Side-chain replacements in a minibinder against a Knufia DUF302 domain-containing protein

The target was a DUF302 domain-containing protein from Knufia, possibly a single domain of it.

Target sequence: MAVTTEPFTASRVIITSSISFDLIINRLRRQTNPQNEPVSEPFKPNQPYSEMSQAEYIQFINTKLGLSGFMYFNELEYGSWTSLLNVGEDMRMKRFIIGNPLVAITMLRHELRAALAVPVELLIRELEDGKGTEVVYLRPSDVMRVGKALEDEGLRQAAKELDEKLEALVKEITS

Starting 76-residue binder: RKLILDKVDNLYVGEFDGKKVQLWPLEDESQPIDDPKVKSFVLVDENNKEIILERDEKGIIVGKDADDEEIEVELR

This is the structural model for those sequences.
């Protein structure tokens, strides 16, 4: 057994908006599920991967993307159980998992460990007293360009593009 | 003013002030838009302008446009 530890520093980006939690979530859903499909695992094709061509898979993913270039993967709801345990002042909180496999592959071809950073996550938190919503994320480049991967210029460029796309999405839903 | 929207796939759509519009549920949880439990909605146009609508005590979906005039929405 071998254990290696790679400590690193990452930026946690925090955006505070006066826009309501419900409207922020609605905007995010429109950006990541533009047809409002009621599918629990929208990233999964309806057939085995071994039966798909690359072109079929690319087309499948492209039908799921919003204008931001992201699609919905999943979400974790926190507010209900944290409130039950007397944490969070009865405010709502969700963690959204969103991404684009066609973008993720541009990082994974350079560093497979980037799979811990893609799809990306947005933490969305309702603020007290109708003060709005907080959106929080870890900057993708900071959490994937770690250790020896810092020297990979292809990963640097792909991660920078993802950083920009995520920033643009967050600005769109919070503006 | 009165706006009639028709169901297309998982959304209700129509035309308002000469622009295409979509009606989305505004609930935290993803719900079918025609579920009577859905109380809040957002009407969005092709320029991403938004109008918040609410189902009133009588079950009528209502809100106000940019000129503060009442809008009533009927789902057909």
């Amino acid at each position: 057994m071998a254990v290696t530890t790679e400590p690193f520093t990452a930026s946690r980006v925090i955006i505070t908006s006066s826009i309501s939690f419900d409207l922020i979530i609605n905007r995010l859903r429109r950006q990541t599920n533009p047809q409002n499909e009621p599918v629990s695992e929208p990233f999964k094709p309806n057939q085995p991967y071994s039966e798909m061509s690359q072109a079929e898979y690319i087309q499948f993913i492209n039908t799921k993307l919003g204008l931001s270039g992201f699609m919905y993967f999943n979400e974790l709801e926190y507010g209900s159980w944290t409130s039950l345990l007397n944490v969070g002042e009865d405010m709502r909180m969700k963690r959204f998992i969103i991404g684009n496999p066609l973008v993720a592959i541009t990082m994974l071809r350079h560093e497979l460990r980037a799979a811990l950073a893609v799809p990306v996550e947005l933490l969305i938190r309702e603020l007290e007293d109708g003060k709005g919503t907080e959106v929080v994320y870890l900057r993708p480049s900071d959490v994937m360009r770690v250790g020896k991967a810092l020297e990979d210029e292809g990963l640097r460029q792909a991660a920078k593009e993802l950083d920009e796309k995520l920033e643009a999405l967050v600005k769109e839903i919070t503006s | 003013r009165k706006l009639i929207l028709d169901k297309v796939d998982n959304l209700y759509v129509g035309e308002f002030d000469g622009k295409k519009v979509q009606l989305w549920p505004l609930e935290d949880e993803s719900q079918p838009i025609d579920d009577p439990k859905v109380k809040s909605f957002v009407l969005v146009d092709e320029n991403n302008k938004e109008i918040i609508l609410e189902r009133d005590e009588k079950g009528i979906i209502v809100g106000k446009d940019a000129d503060d005039e009442e809008i009533e929405v009927e789902l057909r």

All structures and outcomes described here were computational predictions, not measurements.

Following W24F/N48K/E50I, the complex was predicted to show greatly impaired binding, and no reliable pose emerged. Binder Trp24, on strand 3, had packed against target Arg30, Pro34 and Asn36, while Glu50, on strand 5, had formed salt bridges with target Arg27 and Arg30. A smaller ring, a lost acid and a new lysine near these arginines could each have contributed.

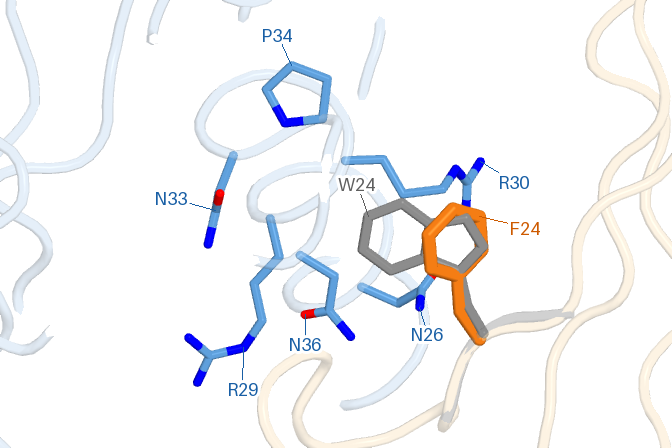
W24F near target Arg30, Pro34 and Asn36, with the old side chain gray, the new one orange and target residues blue. In every panel, a dashed line is a polar contact in that particular model; some don't hold up in repeat predictions, and the text doesn't count them.

Upon L26V/E27H/E29R/E50S, the modelled complex formed far less readily, with no dependable placement. Binder Leu26, in a loop, had rested on target Asp22, Leu23 and Asn26, which the shorter valine might not reach. Serine could not reproduce the salt bridges of Glu50, and the new arginine replaced a glutamate that had grazed target Arg29.

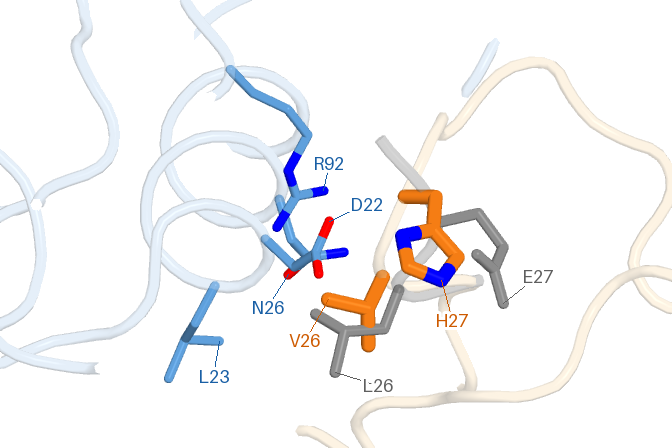
L26V/E27H near target Asp22, Leu23 and Asn26.

Edited by P25K/E50D/R76Q, the binder was expected to bind more strongly, and it became the current lead. Binder Lys25 kept the backbone hydrogen bond to target Asn26, the shorter Asp50 kept both salt bridges, and position 76 remained without steady contact. Binder Asp28 gained packing and a salt bridge with target Arg29, possibly outweighing its lost contacts with Phe21 and Asp22. Binder Leu26 left target Asn26, and Glu27 now lay near the like-charged target Asp22. No single replacement could be credited.

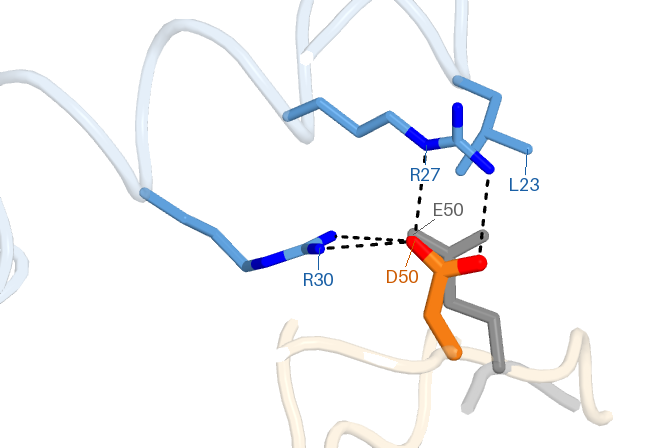
E50D near target Arg27 and Arg30.

The D6K/E27T/N48E variant's affinity was estimated to be higher than that of the current lead, which it replaced. In the binder's loop, neutral Thr27 packed on target Asp22, presumably relieving the repulsion between two acids. On strand 5, Glu48 traded the hydrogen bonds of Asn48 with target Arg30 and Glu172 for a salt bridge to Arg30. Position 6 made no steady contact before or after, and the individual effects were not separated.

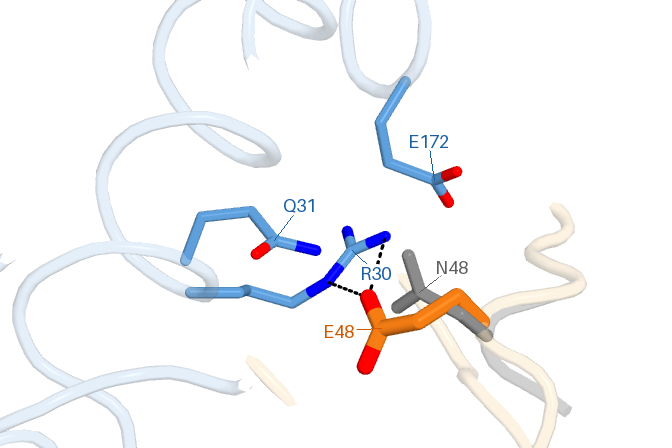
N48E near target Arg30 and Glu172.

Following L11Y/K25R/D28T/E48I, predicted binding was severely impaired and the binder's position became uncertain. Two binder acids were removed together: Asp28, paired with target Arg29 and Lys94, and Glu48, paired with Arg30. This plausibly weakened the attraction, although the bulkier tyrosine might also have disturbed the packing of binder Leu11, on strand 2, against target Asn36.

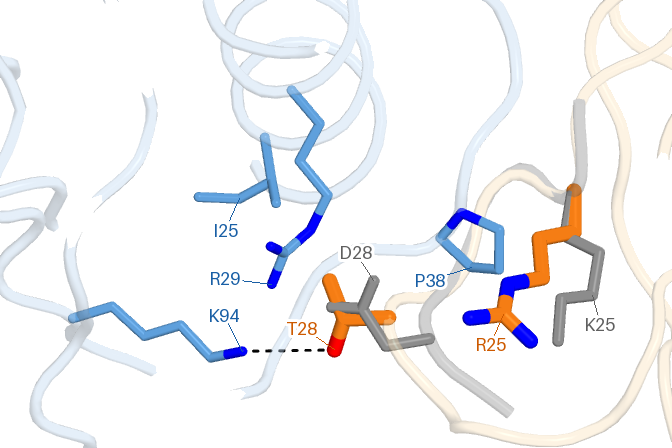
D28T/K25R near target Ile25, Arg29 and Lys94.

Upon N10Y/L11T/V44E, the complex was computed to form much less readily and lacked a credible arrangement. Binder Asn10 had hydrogen-bonded to target Gln35 and Asn36 and, with Leu11, packed on Asn36. Binder Val44, on strand 4, had packed on target Arg30. An acid there might seem complementary, but it could have crowded the two binder acids already engaging that arginine.

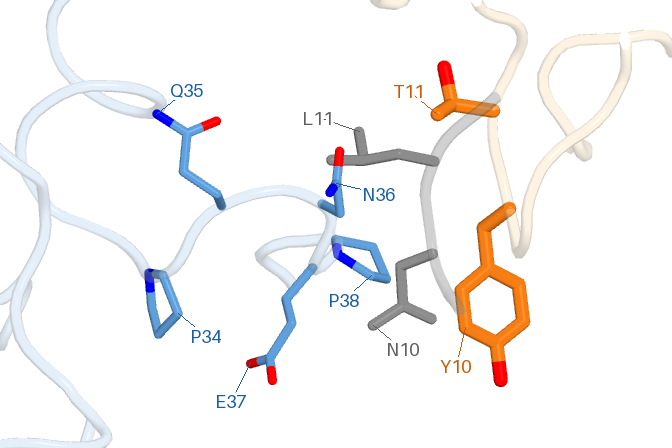
N10Y/L11T near target Gln35 and Asn36.

With L11A/L26R/D50Y, the binder was expected to bind far less strongly, and it could not be placed reliably. Alanine offered little surface to target Asn36, arginine put a long, charged chain where leucine had met target Leu23, and tyrosine lacked the charge for target Arg27 and Arg30. Three contact sites thus changed at once.

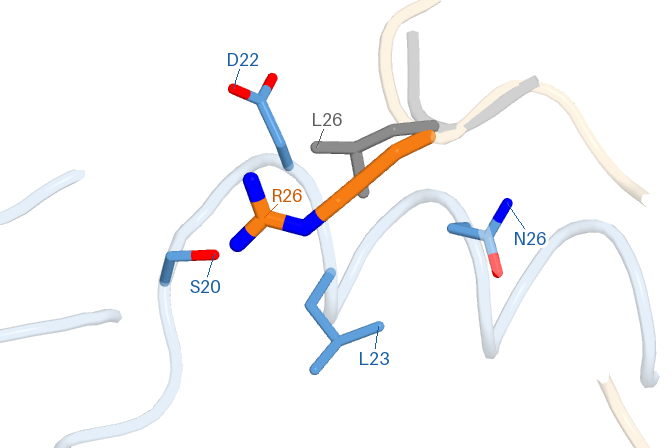
L26R near target Asp22, Leu23 and Asn26.

The N10G/D28G/D50S variant's affinity was estimated to be far below that of the current lead, with no trustworthy pose. The binder lost the acids that had paired with target Arg27, Arg29, Arg30 and Lys94, along with the asparagine side chain lying against Asn36. The two glycines may also have loosened their loops.

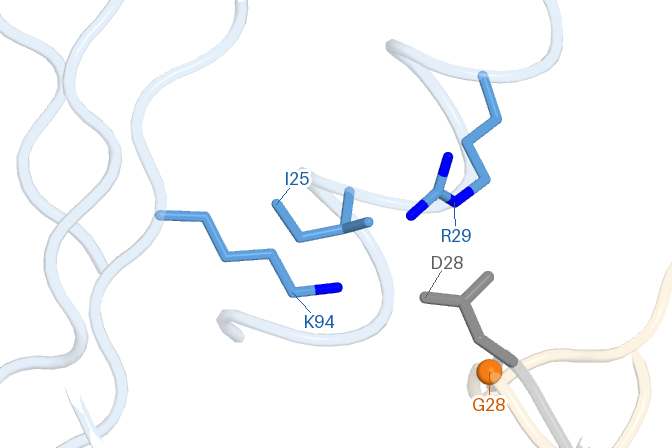
D28G near target Arg29 and Lys94.

Following N10F/L11I/E48M, the modelled complex showed much poorer binding, although a pose was retained. Binder Phe10 made no steady contact, Ile11 only brushed target Asn36, and Trp24 lost its packing on target Pro34. Binder Met48 packed on target Arg30 and Leu67 in place of the salt bridge. This nonpolar contact apparently did not compensate for the lost charge pair and the weaker hold on the target's loop.

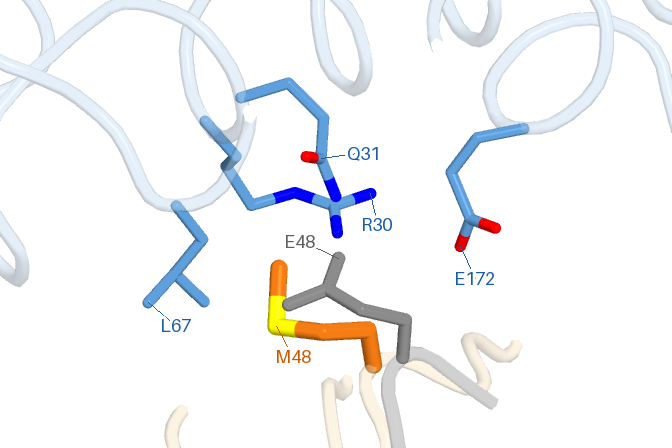
E48M near target Arg30 and Leu67.

Upon T27H/D28W/V44E, the predicted complex formed far less readily, and no convincing binding mode remained. Histidine replaced the compact threonine beside target Asp22, and tryptophan put a large, uncharged ring where an acid had bridged target Arg29 and Lys94. Glutamate again displaced the valine packed on target Arg30, but its own effect remained unresolved.

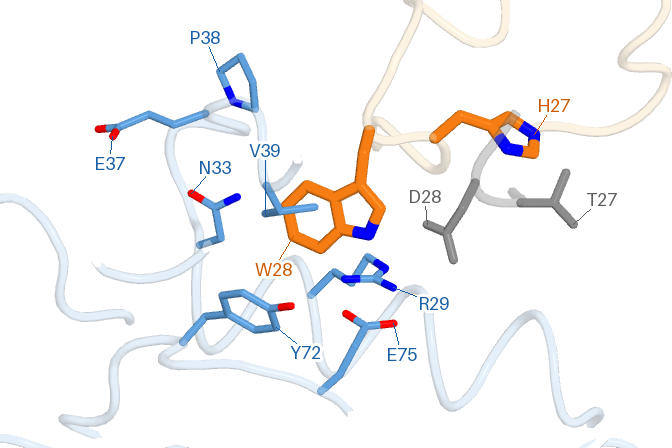
D28W/T27H near target Arg29, Pro38 and Val39.

Carrying K25H/L26Y/E48V/D50Q, the binder was expected to bind much more weakly, and its pose was unresolved. Neither valine nor glutamine could form a salt bridge, leaving target Arg27 and Arg30 without their acidic partners. Tyrosine may also have been too large for the leucine's place against target Asp22 and Leu23.

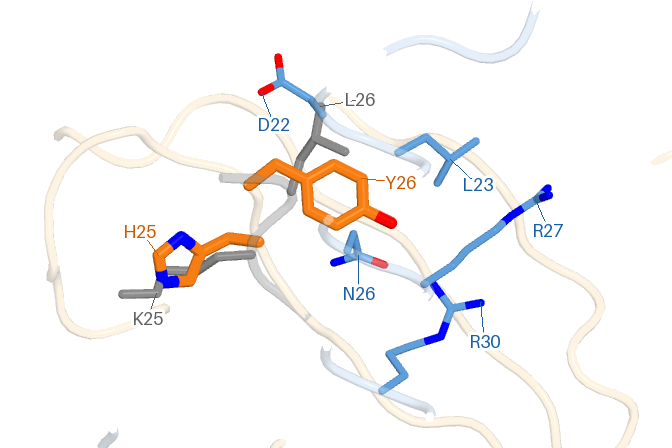
L26Y/K25H near target Asp22, Leu23 and Asn26.

The K25Y/L26H/V42N variant's estimated affinity was much lower than that of the current lead, and no reliable complex was obtained, although every binder acid was retained. Binder Leu26 and Val42, the latter on strand 4, had both packed on target Leu23, with Val42 also meeting Asn26. Making both more polar plausibly disrupted this small hydrophobic patch, though Tyr25 could have contributed.

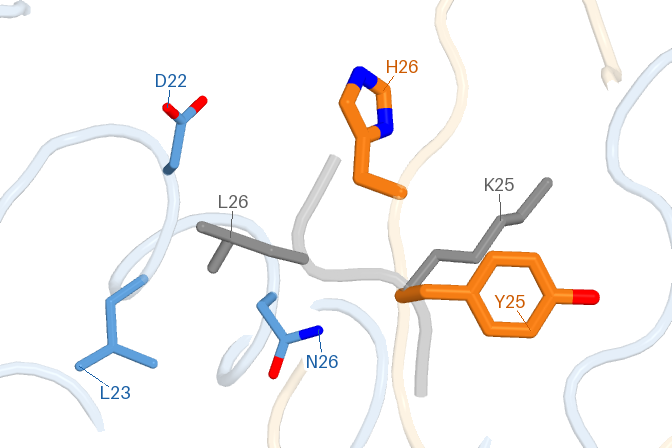
L26H/K25Y near target Asp22, Leu23 and Asn26.

Following R1K/L3A/D9K/I60K, the complex was predicted to show improved binding, and this variant became the current lead. These binder positions lay on strand 1, the following loop and strand 6. None touched the target steadily before or after, so the contacts did not explain the gain.

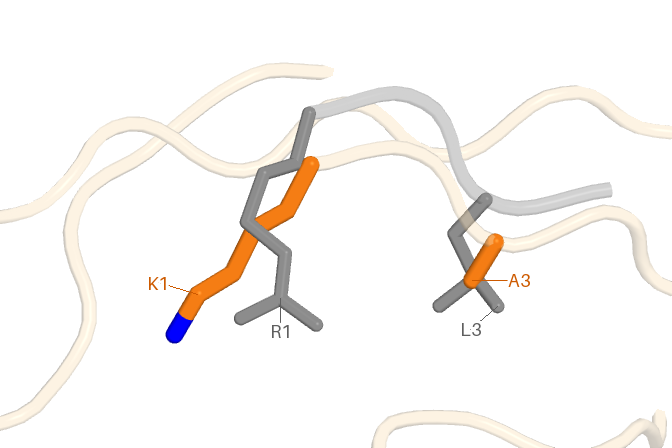
R1K/L3A, with no target residue close enough to be drawn.

Upon W24I/K25E/D28M/D50N, the modelled complex formed much less readily and had no well-defined pose. Isoleucine lacked the broad ring that had spanned target Arg30, Pro34 and Asn36. Methionine and asparagine removed two salt-bridging charges, for which the new acid at binder position 25, previously a backbone contact, apparently could not substitute.

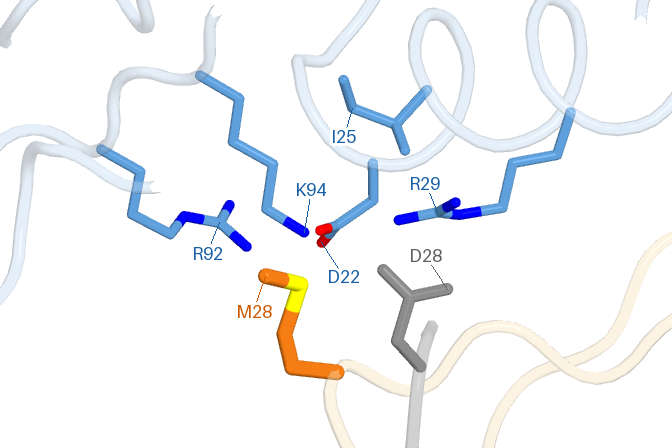
D28M near target Arg29 and Lys94.

Edited by N10D/K25I/D28P, the binder was expected to bind far less strongly, though it still adopted a pose. Binder Ile25 preserved the backbone hydrogen bond to target Asn26, but Asp10 lost contact with target Asn36, and Pro28 packed on target Val39 instead of pairing with Arg29 and Lys94. Binder Trp24 exchanged target Pro34 for Pro38, Val42 left Asn26, and Thr27 swapped packing for a hydrogen bond with Asp22. Binder Gln22 gained a hydrogen bond to target Asn36, but the rearranged interface seemed a poor substitute.

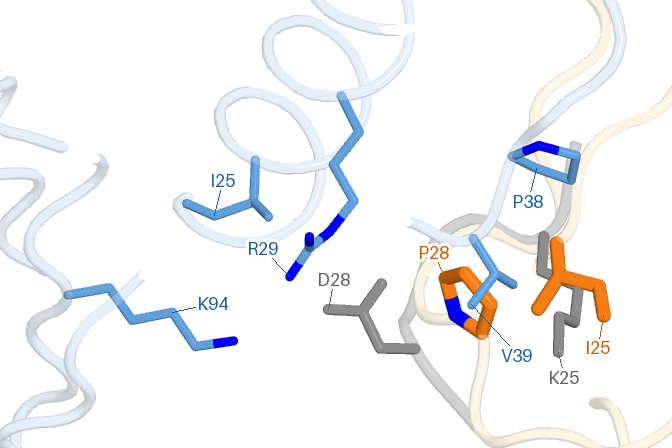
D28P/K25I near target Arg29, Val39 and Lys94.

The best design combined P25K/E50D/R76Q, D6K/E27T/N48E and R1K/L3A/D9K/I60K. It was predicted, with a confidently modelled interface, to bind far better than the starting binder.

Final binder: KKAILKKVKNLYVGEFDGKKVQLWKLTDESQPIDDPKVKSFVLVDENEKDIILERDEKGKIVGKDADDEEIEVELQ

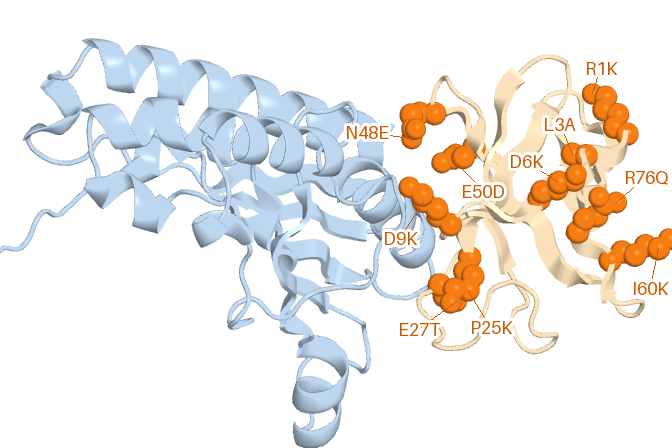
The final complex, with the target pale blue, the binder pale orange and side chains differing from the start as orange spheres.

Because replacements always came in groups, the preferences at individual positions remained inferences. The predictions favored acids facing the target's basic residues: binder Asp28 for Arg29 and Lys94, Glu48 for Arg30, and aspartate or glutamate at position 50 for Arg27 and Arg30. Beside target Asp22, they favored a small, neutral residue such as Thr27.

They also favored nonpolar packing along the same target helix, with binder Leu26 and Val42 on Leu23 and Val44 on Arg30. Binder Trp24 spanned Arg30 and the adjoining loop, where Asn10 and Leu11 held target Asn36. Position 25 bonded to target Asn26 through its backbone, with either proline or lysine in the leading designs. The changes to avoid, on these predictions, were neutralizing the three acids, making the aliphatic contacts polar or aromatic, shrinking Trp24, and replacing Asn10 or Leu11.